# Side-chain replacements in a minibinder against a DUF2141 protein

The target was a DUF2141 domain-containing protein from Bacteroidota, possibly a single domain of it.

Target sequence: MNITKLTSFLILLPSFLVAQNLVDLEVKVTGIKKLSGKVRICLVHSKEDFLKNCYQSQDIKVGSHEVTAVFHDLEPKEYAISIYHDEDDNNELNSNFLGIPREDYGFSNNPKSMFGPPKYEKCTFQLKSNKQVVIWL

Starting binder, 84 residues: QNNFSFFADDEGWGAGIDDDDEEAVTELLYRLFRRYLRLNAKRSEALEFIEYLRTSARELAADGNDGLAAVATSIAERVIRRLQ

Co-folded model of the target and the binder:
């Protein structure tokens, strides 16, 4: 009894053809006044998460008047960034008795934010290729 | 969890207002002043509010918004008078 088995060729799809759209985002934070604590950087890709939940986040210890963080392997899409300088390392944006922040904060596109956080739409940017954004405190 | 909430409640400082909306900014400045009056602020707290108002007025004037700058300045002067 001869059984002819059909040998299946395992076709390995080249994985390099699947992942070509991932990009890196460098965030440069400038204008740090006090050399203490950390800068907290929050990356979002939806209005619903803005100022609430981070899609990704990084905490960068302050050792100079500017810091840099890199978010690797992001999908090309619209994002927004919010940051604050957590000077006393308590993981909170400290505020005064009127609810006005005492610690410096900033947003992508550097919109005005003296009277509160800007609207999400002012903070959004398109990430299509490797990019640096600069946010002033 | 990595929450970046700026406010404890929805009625907090500047909940989603546009800095270019002069009516909304005016309303906020007077809301802050009314809150200041209700809280019987300490001298240090009053000085902190004065500094915020004066910084706000300088930035508003630099942006060409002299009307709002005058509102912020007027409120700062009222806070100063209450300290004396």
């Amino acid at each position: 009894m001869n059984i002819t088995k059909l040998t299946s060729f395992l076709i390995l799809l080249p994985s390099f053809l699947v992942a070509q759209n991932l990009v890196d985002l460098e965030v440069k934070v400038t204008g740090i006044k006090k050399l203490s604590g950390k800068v907290r950087i929050c990356l979002v890709h939806s209005k619903e998460d803005f100022l609430k939940n981070c899609y990704q986040s990084q905490d960068i210890k302050v050792g100079s008047h500017e810091v840099t963080a890199v978010f690797h392997d992001l999908e090309p899409k619209e994002y927004a960034i919010s940051i604050y300088h957590d000077e006393d390392d308590n993981n909170e944006l400290n505020s005064n008795f009127l609810g006005i922040p005492r610690e410096d904060y900033g947003f992508s596109n550097n919109p005005k934010s003296m009277f509160g956080p800007p609207k999400y739409e002012k903070c959004t940017f398109q990430l299509k290729s490797n990019k640096q954004v600069v946010i002033w405190l | 969890q990595n929450n970046f909430s700026f406010f404890a409640d929805d009625e907090g400082w500047g909940a989603g207002i546009d800095d270019d909306d002069e009516e909304a900014v005016t309303e906020l400045l007077y809301r802050l002043f009314r809150r200041y009056l209700r809280l019987n602020a300490k001298r240090s707290e009053a000085l902190e509010f004065i500094e915020y108002l004066r910084t706000s007025a300088r930035e508003l004037a630099a942006d060409g918004n002299d009307g709002l700058a005058a509102v912020a300045t007027s409120i700062a002067e009222r806070v100063i008078r209450r300290l004396q």

The target's site comprised a strand surface around C42 and Y84 and neighbouring loops, including N96–R102 and K112–K119. The binder met it with a long N-terminal loop and two helices. All structures and outcomes here came from computation, not from measurement. Each design was made from, and compared with, the incumbent, the best design so far.

## 1. V25P and L32F

In the binder's first helix, V25 rested against target F115, while L32 grazed target L98 and I100. Predicted affinity was lower after both were replaced. F32 reached I100, but P25 almost lost F115. Proline may have disturbed the helix, though either replacement could have been responsible.

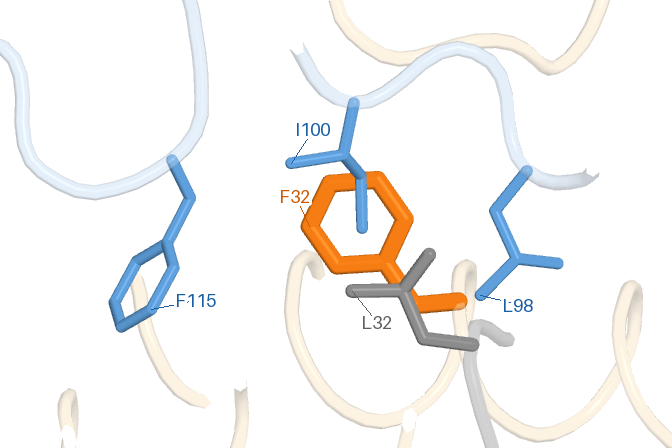
L32F near target L98, I100 and F115, with the old side chain gray, the new one orange and target residues blue. Only one of the repeated predictions is pictured each time, with dashes for its possible hydrogen bonds; the text follows the consensus of the predictions, so the two can differ.

## 2. F7Y

Binder loop residue F7 lay against target P117. Adding a hydroxyl left predicted binding about the same. Y7 found no lasting partner, suggesting that the P117 contact contributed little.

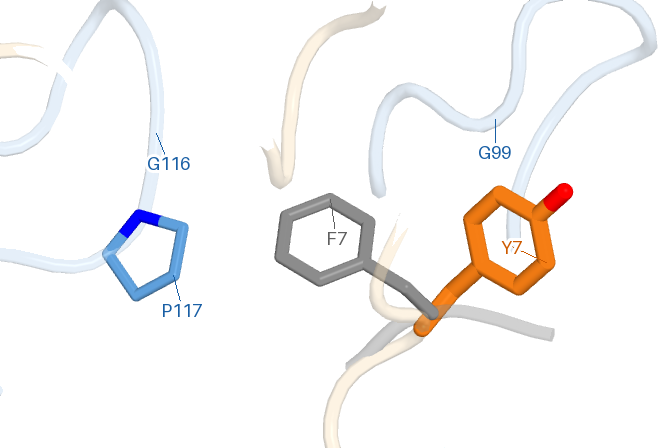
F7Y near target G99, G116 and P117.

## 3. G14I and E48L

Binder loop residue G14 skimmed target F115–P117; E48, in the second helix, touched target N96 and formed a salt bridge with R102. The design was predicted to bind more weakly. I14 only brushed F115, L48 had no steady partner, and binder Y52 lost its hydrogen bond to the target M114 backbone. A branched side chain may have strained the loop, but the replacements were not separated.

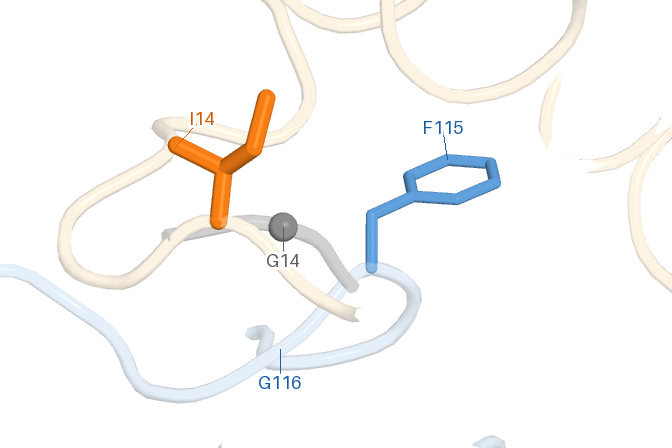
G14I beside target F115 and G116.

## 4. D19N

Binder loop residue D19 touched target K112 and F115 and hydrogen-bonded to the backbone of S113 and M114. The replacement was predicted to stabilize the complex, and N19 was carried forward. Its hydrogen bonds went to the backbone of M114, F115 and G116. Unlike aspartate, asparagine can donate as well as accept, which probably suited this stretch of backbone.

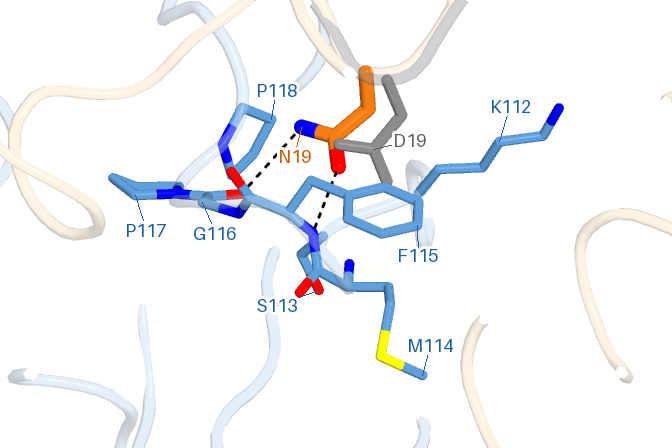
D19N beside target K112–P118.

## 5. W13F and L28F

Binder loop residue W13 nestled against target I100, P101, Y105 and M114–P117, hydrogen-bonding to the M114 backbone; L28, in the first helix, touched target F115. Predicted affinity hardly moved. F13 kept the packing and reached G99 but lacked the hydrogen bond, while F28 retained F115. Nonpolar coverage may have mattered more than ring identity.

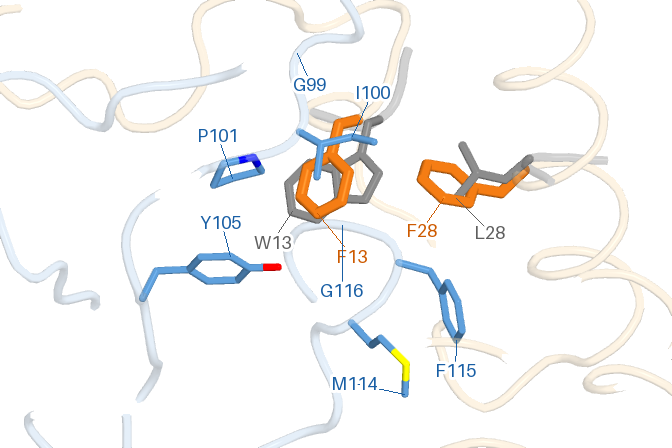
W13F and L28F among target G99–P101, Y105 and M114–G116.

## 6. N19K and L32E

Binder N19 hydrogen-bonded to the target's M114–G116 backbone, and L32 lightly touched target L98 and I100. The modelled interaction got far weaker. K19 lay against F115 and G116 without those bonds, and E32 barely reached L98. Losing the amide and placing a charge beside nonpolar residues could both have been costly.

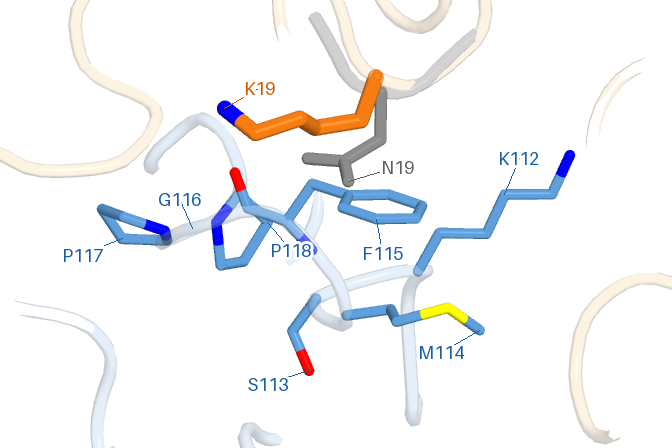
N19K beside target K112–P118.

## 7. D20A and L28N

Binder loop residue D20 formed salt bridges with target K112 and K122, and L28 leaned on target F115. Together the replacements were predicted to diminish binding. A20 had no stable contact, and binder D18 also lost its bridge to K122. N28 hydrogen-bonded to the F115 backbone, which apparently could not offset the lost charge pairing and nonpolar packing.

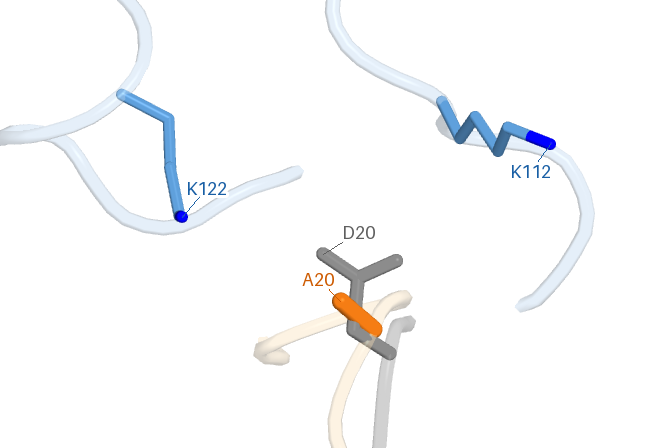
D20A near target K112 and K122.

## 8. V25A and R35K

In the binder's first helix, V25 contacted target F115 and R35 lay along target L98. Predicted affinity fell. Both contacts survived, and K35 added a hydrogen bond to the L98 backbone, so the contacts did not explain the decline.

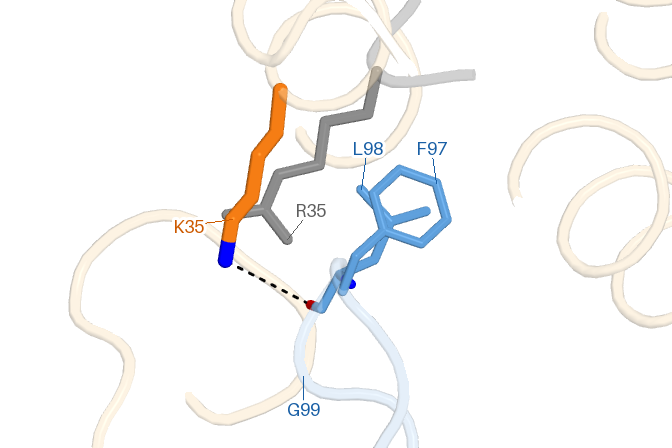
R35K near target F97, L98 and G99.

## 9. F7H and E48P

Binder F7 now touched target L51, L93, P101, Y105, F107 and P117, while E48 paired with target R102. The modelled interaction was essentially unchanged. H7 only grazed L93 and S95, and P48 lost the salt bridge. Binder F4 gained target S82 and I83, so loop rearrangement may have compensated.

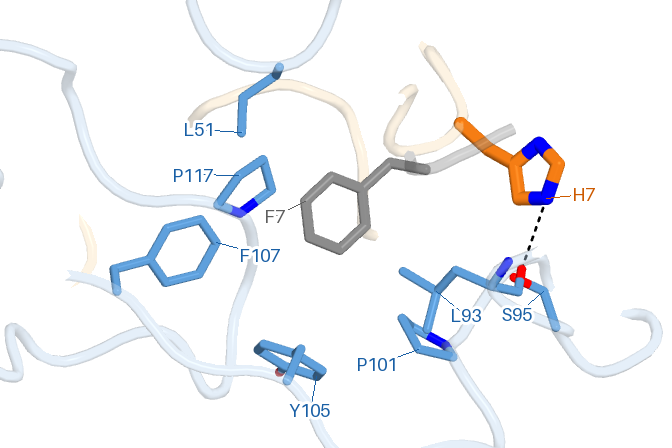
F7H among target L51, L93, Y105 and F107.

## 10. S5F

Binder loop residue S5 had no consistent partner. With phenylalanine there, predicted affinity held level. F5 settled against target L51, S82, I83, Y84 and L93, but binder F6 lost L51, S82 and Y84. One ring seemed simply to displace another.

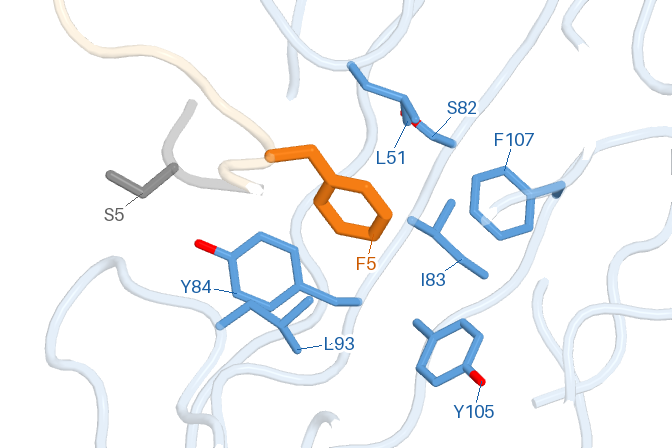
S5F near target L51, S82–Y84 and L93.

## 11. F6G

Binder loop residue F6 covered target C42, L51 and S82–Y84. Removing its side chain made no appreciable difference to predicted binding. G6 made little contact, but binder F4 took over L51, S82 and I83, probably making the ring at position 6 dispensable.

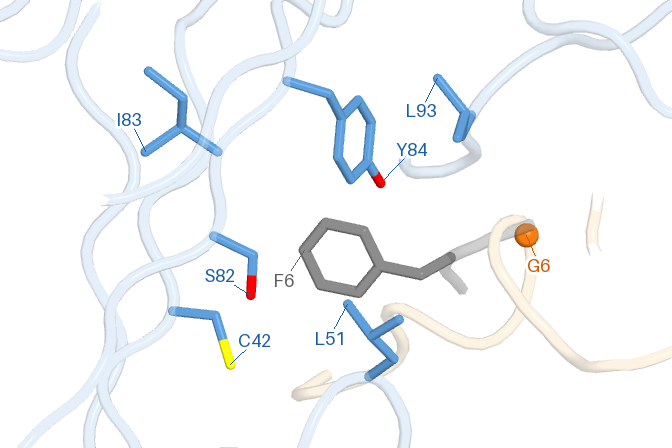
F6G near target C42, L51 and S82–Y84.

## 12. N2P and Y36F

Binder loop residue N2 shared a backbone hydrogen bond with target C54, and Y36, in the first helix, touched target F97. The design was predicted to bind about as tightly as the incumbent. P2 lost the bond and F36 kept F97, suggesting that neither that bond nor the tyrosine hydroxyl was essential.

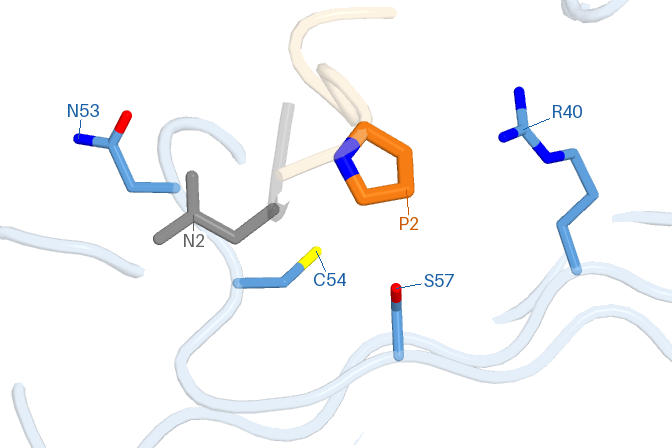
N2P near target R40, N53, C54 and S57.

## 13. L28Y and S56L

Binder L28 and S56, one on each helix, both contacted target F115. The pair was predicted to destabilize the complex. Both new residues kept F115 and L56 added target M114, but binder L29 lost F115 and Y52 lost its hydrogen bond to M114. The added bulk may have crowded this region.

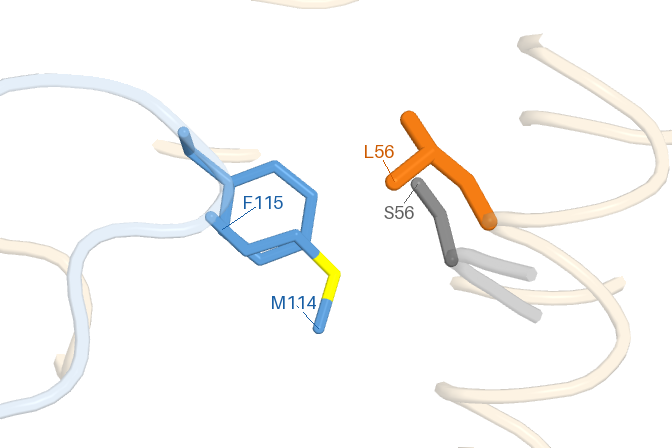
S56L beside target M114 and F115.

## 14. F6G and Y36S

Binder F6 lay on target C42, L51 and S82–Y84, and Y36 on target F97. This design was predicted to bind more tightly and became the incumbent, retaining both replacements. S36 still touched F97, binder F4 spread onto S82 and I83, and binder W13 gained a backbone hydrogen bond with target L98.

Since F6G alone had been neutral, the gain pointed to Y36S, at least alongside G6. The smaller side chain may have let the target's F97–L98 loop settle closer.

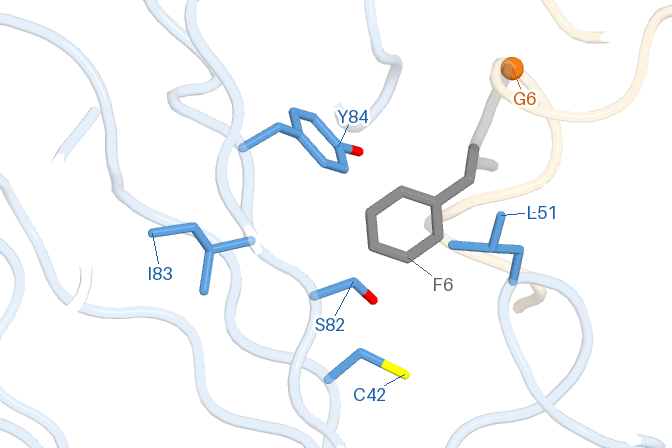
F6G beside target C42, L51 and S82–Y84.

## 15. I17V

Binder loop residue I17 touched target F115. Shortening it left predicted affinity much as before. V17 kept the contact, so the extra carbon seemed unnecessary.

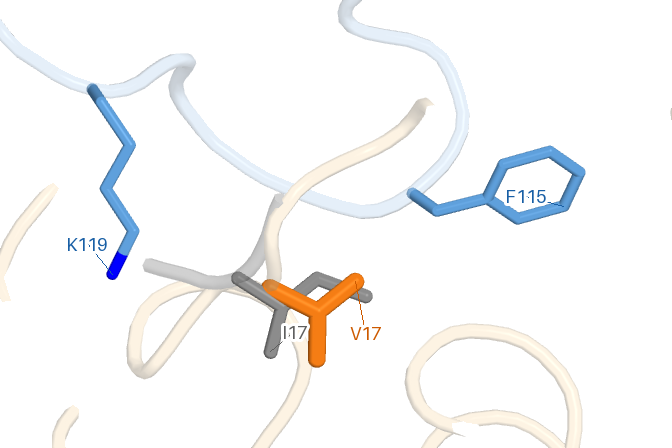
I17V near target F115 and K119.

## 16. F4L and L32I

Binder loop residue F4 spanned target R40–C42, L51, C54 and S82–Y84, while L32 now rested on target L98. The modelled interaction got weaker. L4 reached only L51, Y84 and L93, I32 barely met L98, and binder W13 and Y52 lost their hydrogen bonds to the target backbone. With F6 gone, leucine may have been too small to cover the strands, though L32I could also have contributed.

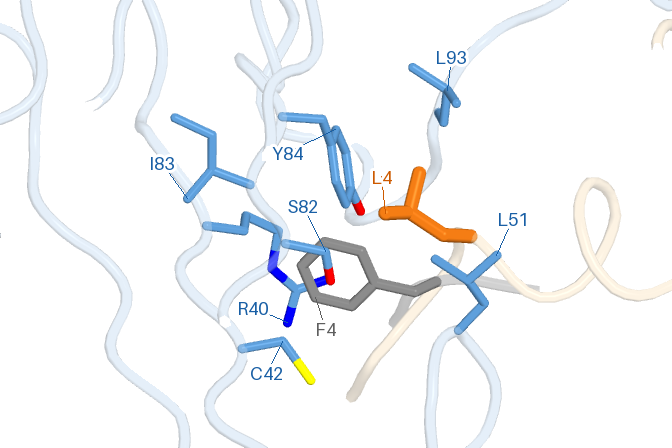
F4L among target R40, C42, L51, S82–Y84 and L93.

## What the target favored

Design 14, carrying F6G, D19N and Y36S, was the best overall. Its interface was modelled with confidence, and its predicted affinity was far higher than the starting binder's.

Final sequence: QNNFSGFADDEGWGAGIDNDDEEAVTELLYRLFRRSLRLNAKRSEALEFIEYLRTSARELAADGNDGLAAVATSIAERVIRRLQ

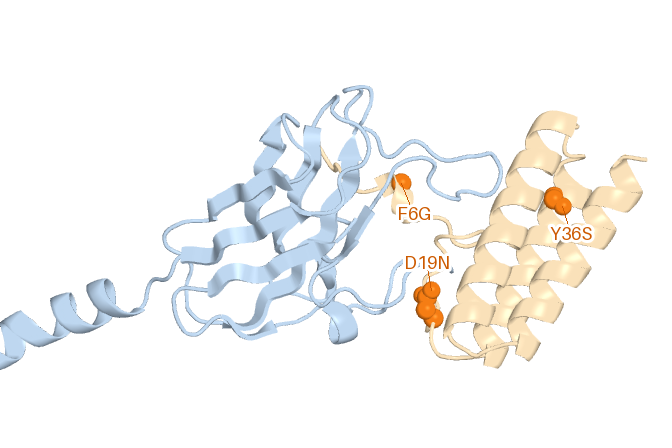
The final complex, with the target pale blue, the binder pale orange and side chains differing from the start as orange spheres.

The predictions most clearly favored asparagine at binder position 19, bonding to the target's M114–G116 backbone, and serine at 36, beside target F97, when paired with G6. The best model also had a ring at binder position 4 covering the target's strands, and another at 13 against target I100, P101 and Y105. Binder I17, V25, L28, L29 and L60 surrounded target F115 with aliphatic side chains, L32 and F49 met target L98, and acidic D18, D20 and D63 paired with target K112 or K122.

Additional rings in the N-terminal loop offered no predicted gain. Evidence on what to avoid came only from paired replacements, but it argued against lysine at binder position 19, a charge at 32, a branched residue at 14, extra bulk at 56, changing V25, shrinking F4 and removing the acid at 20.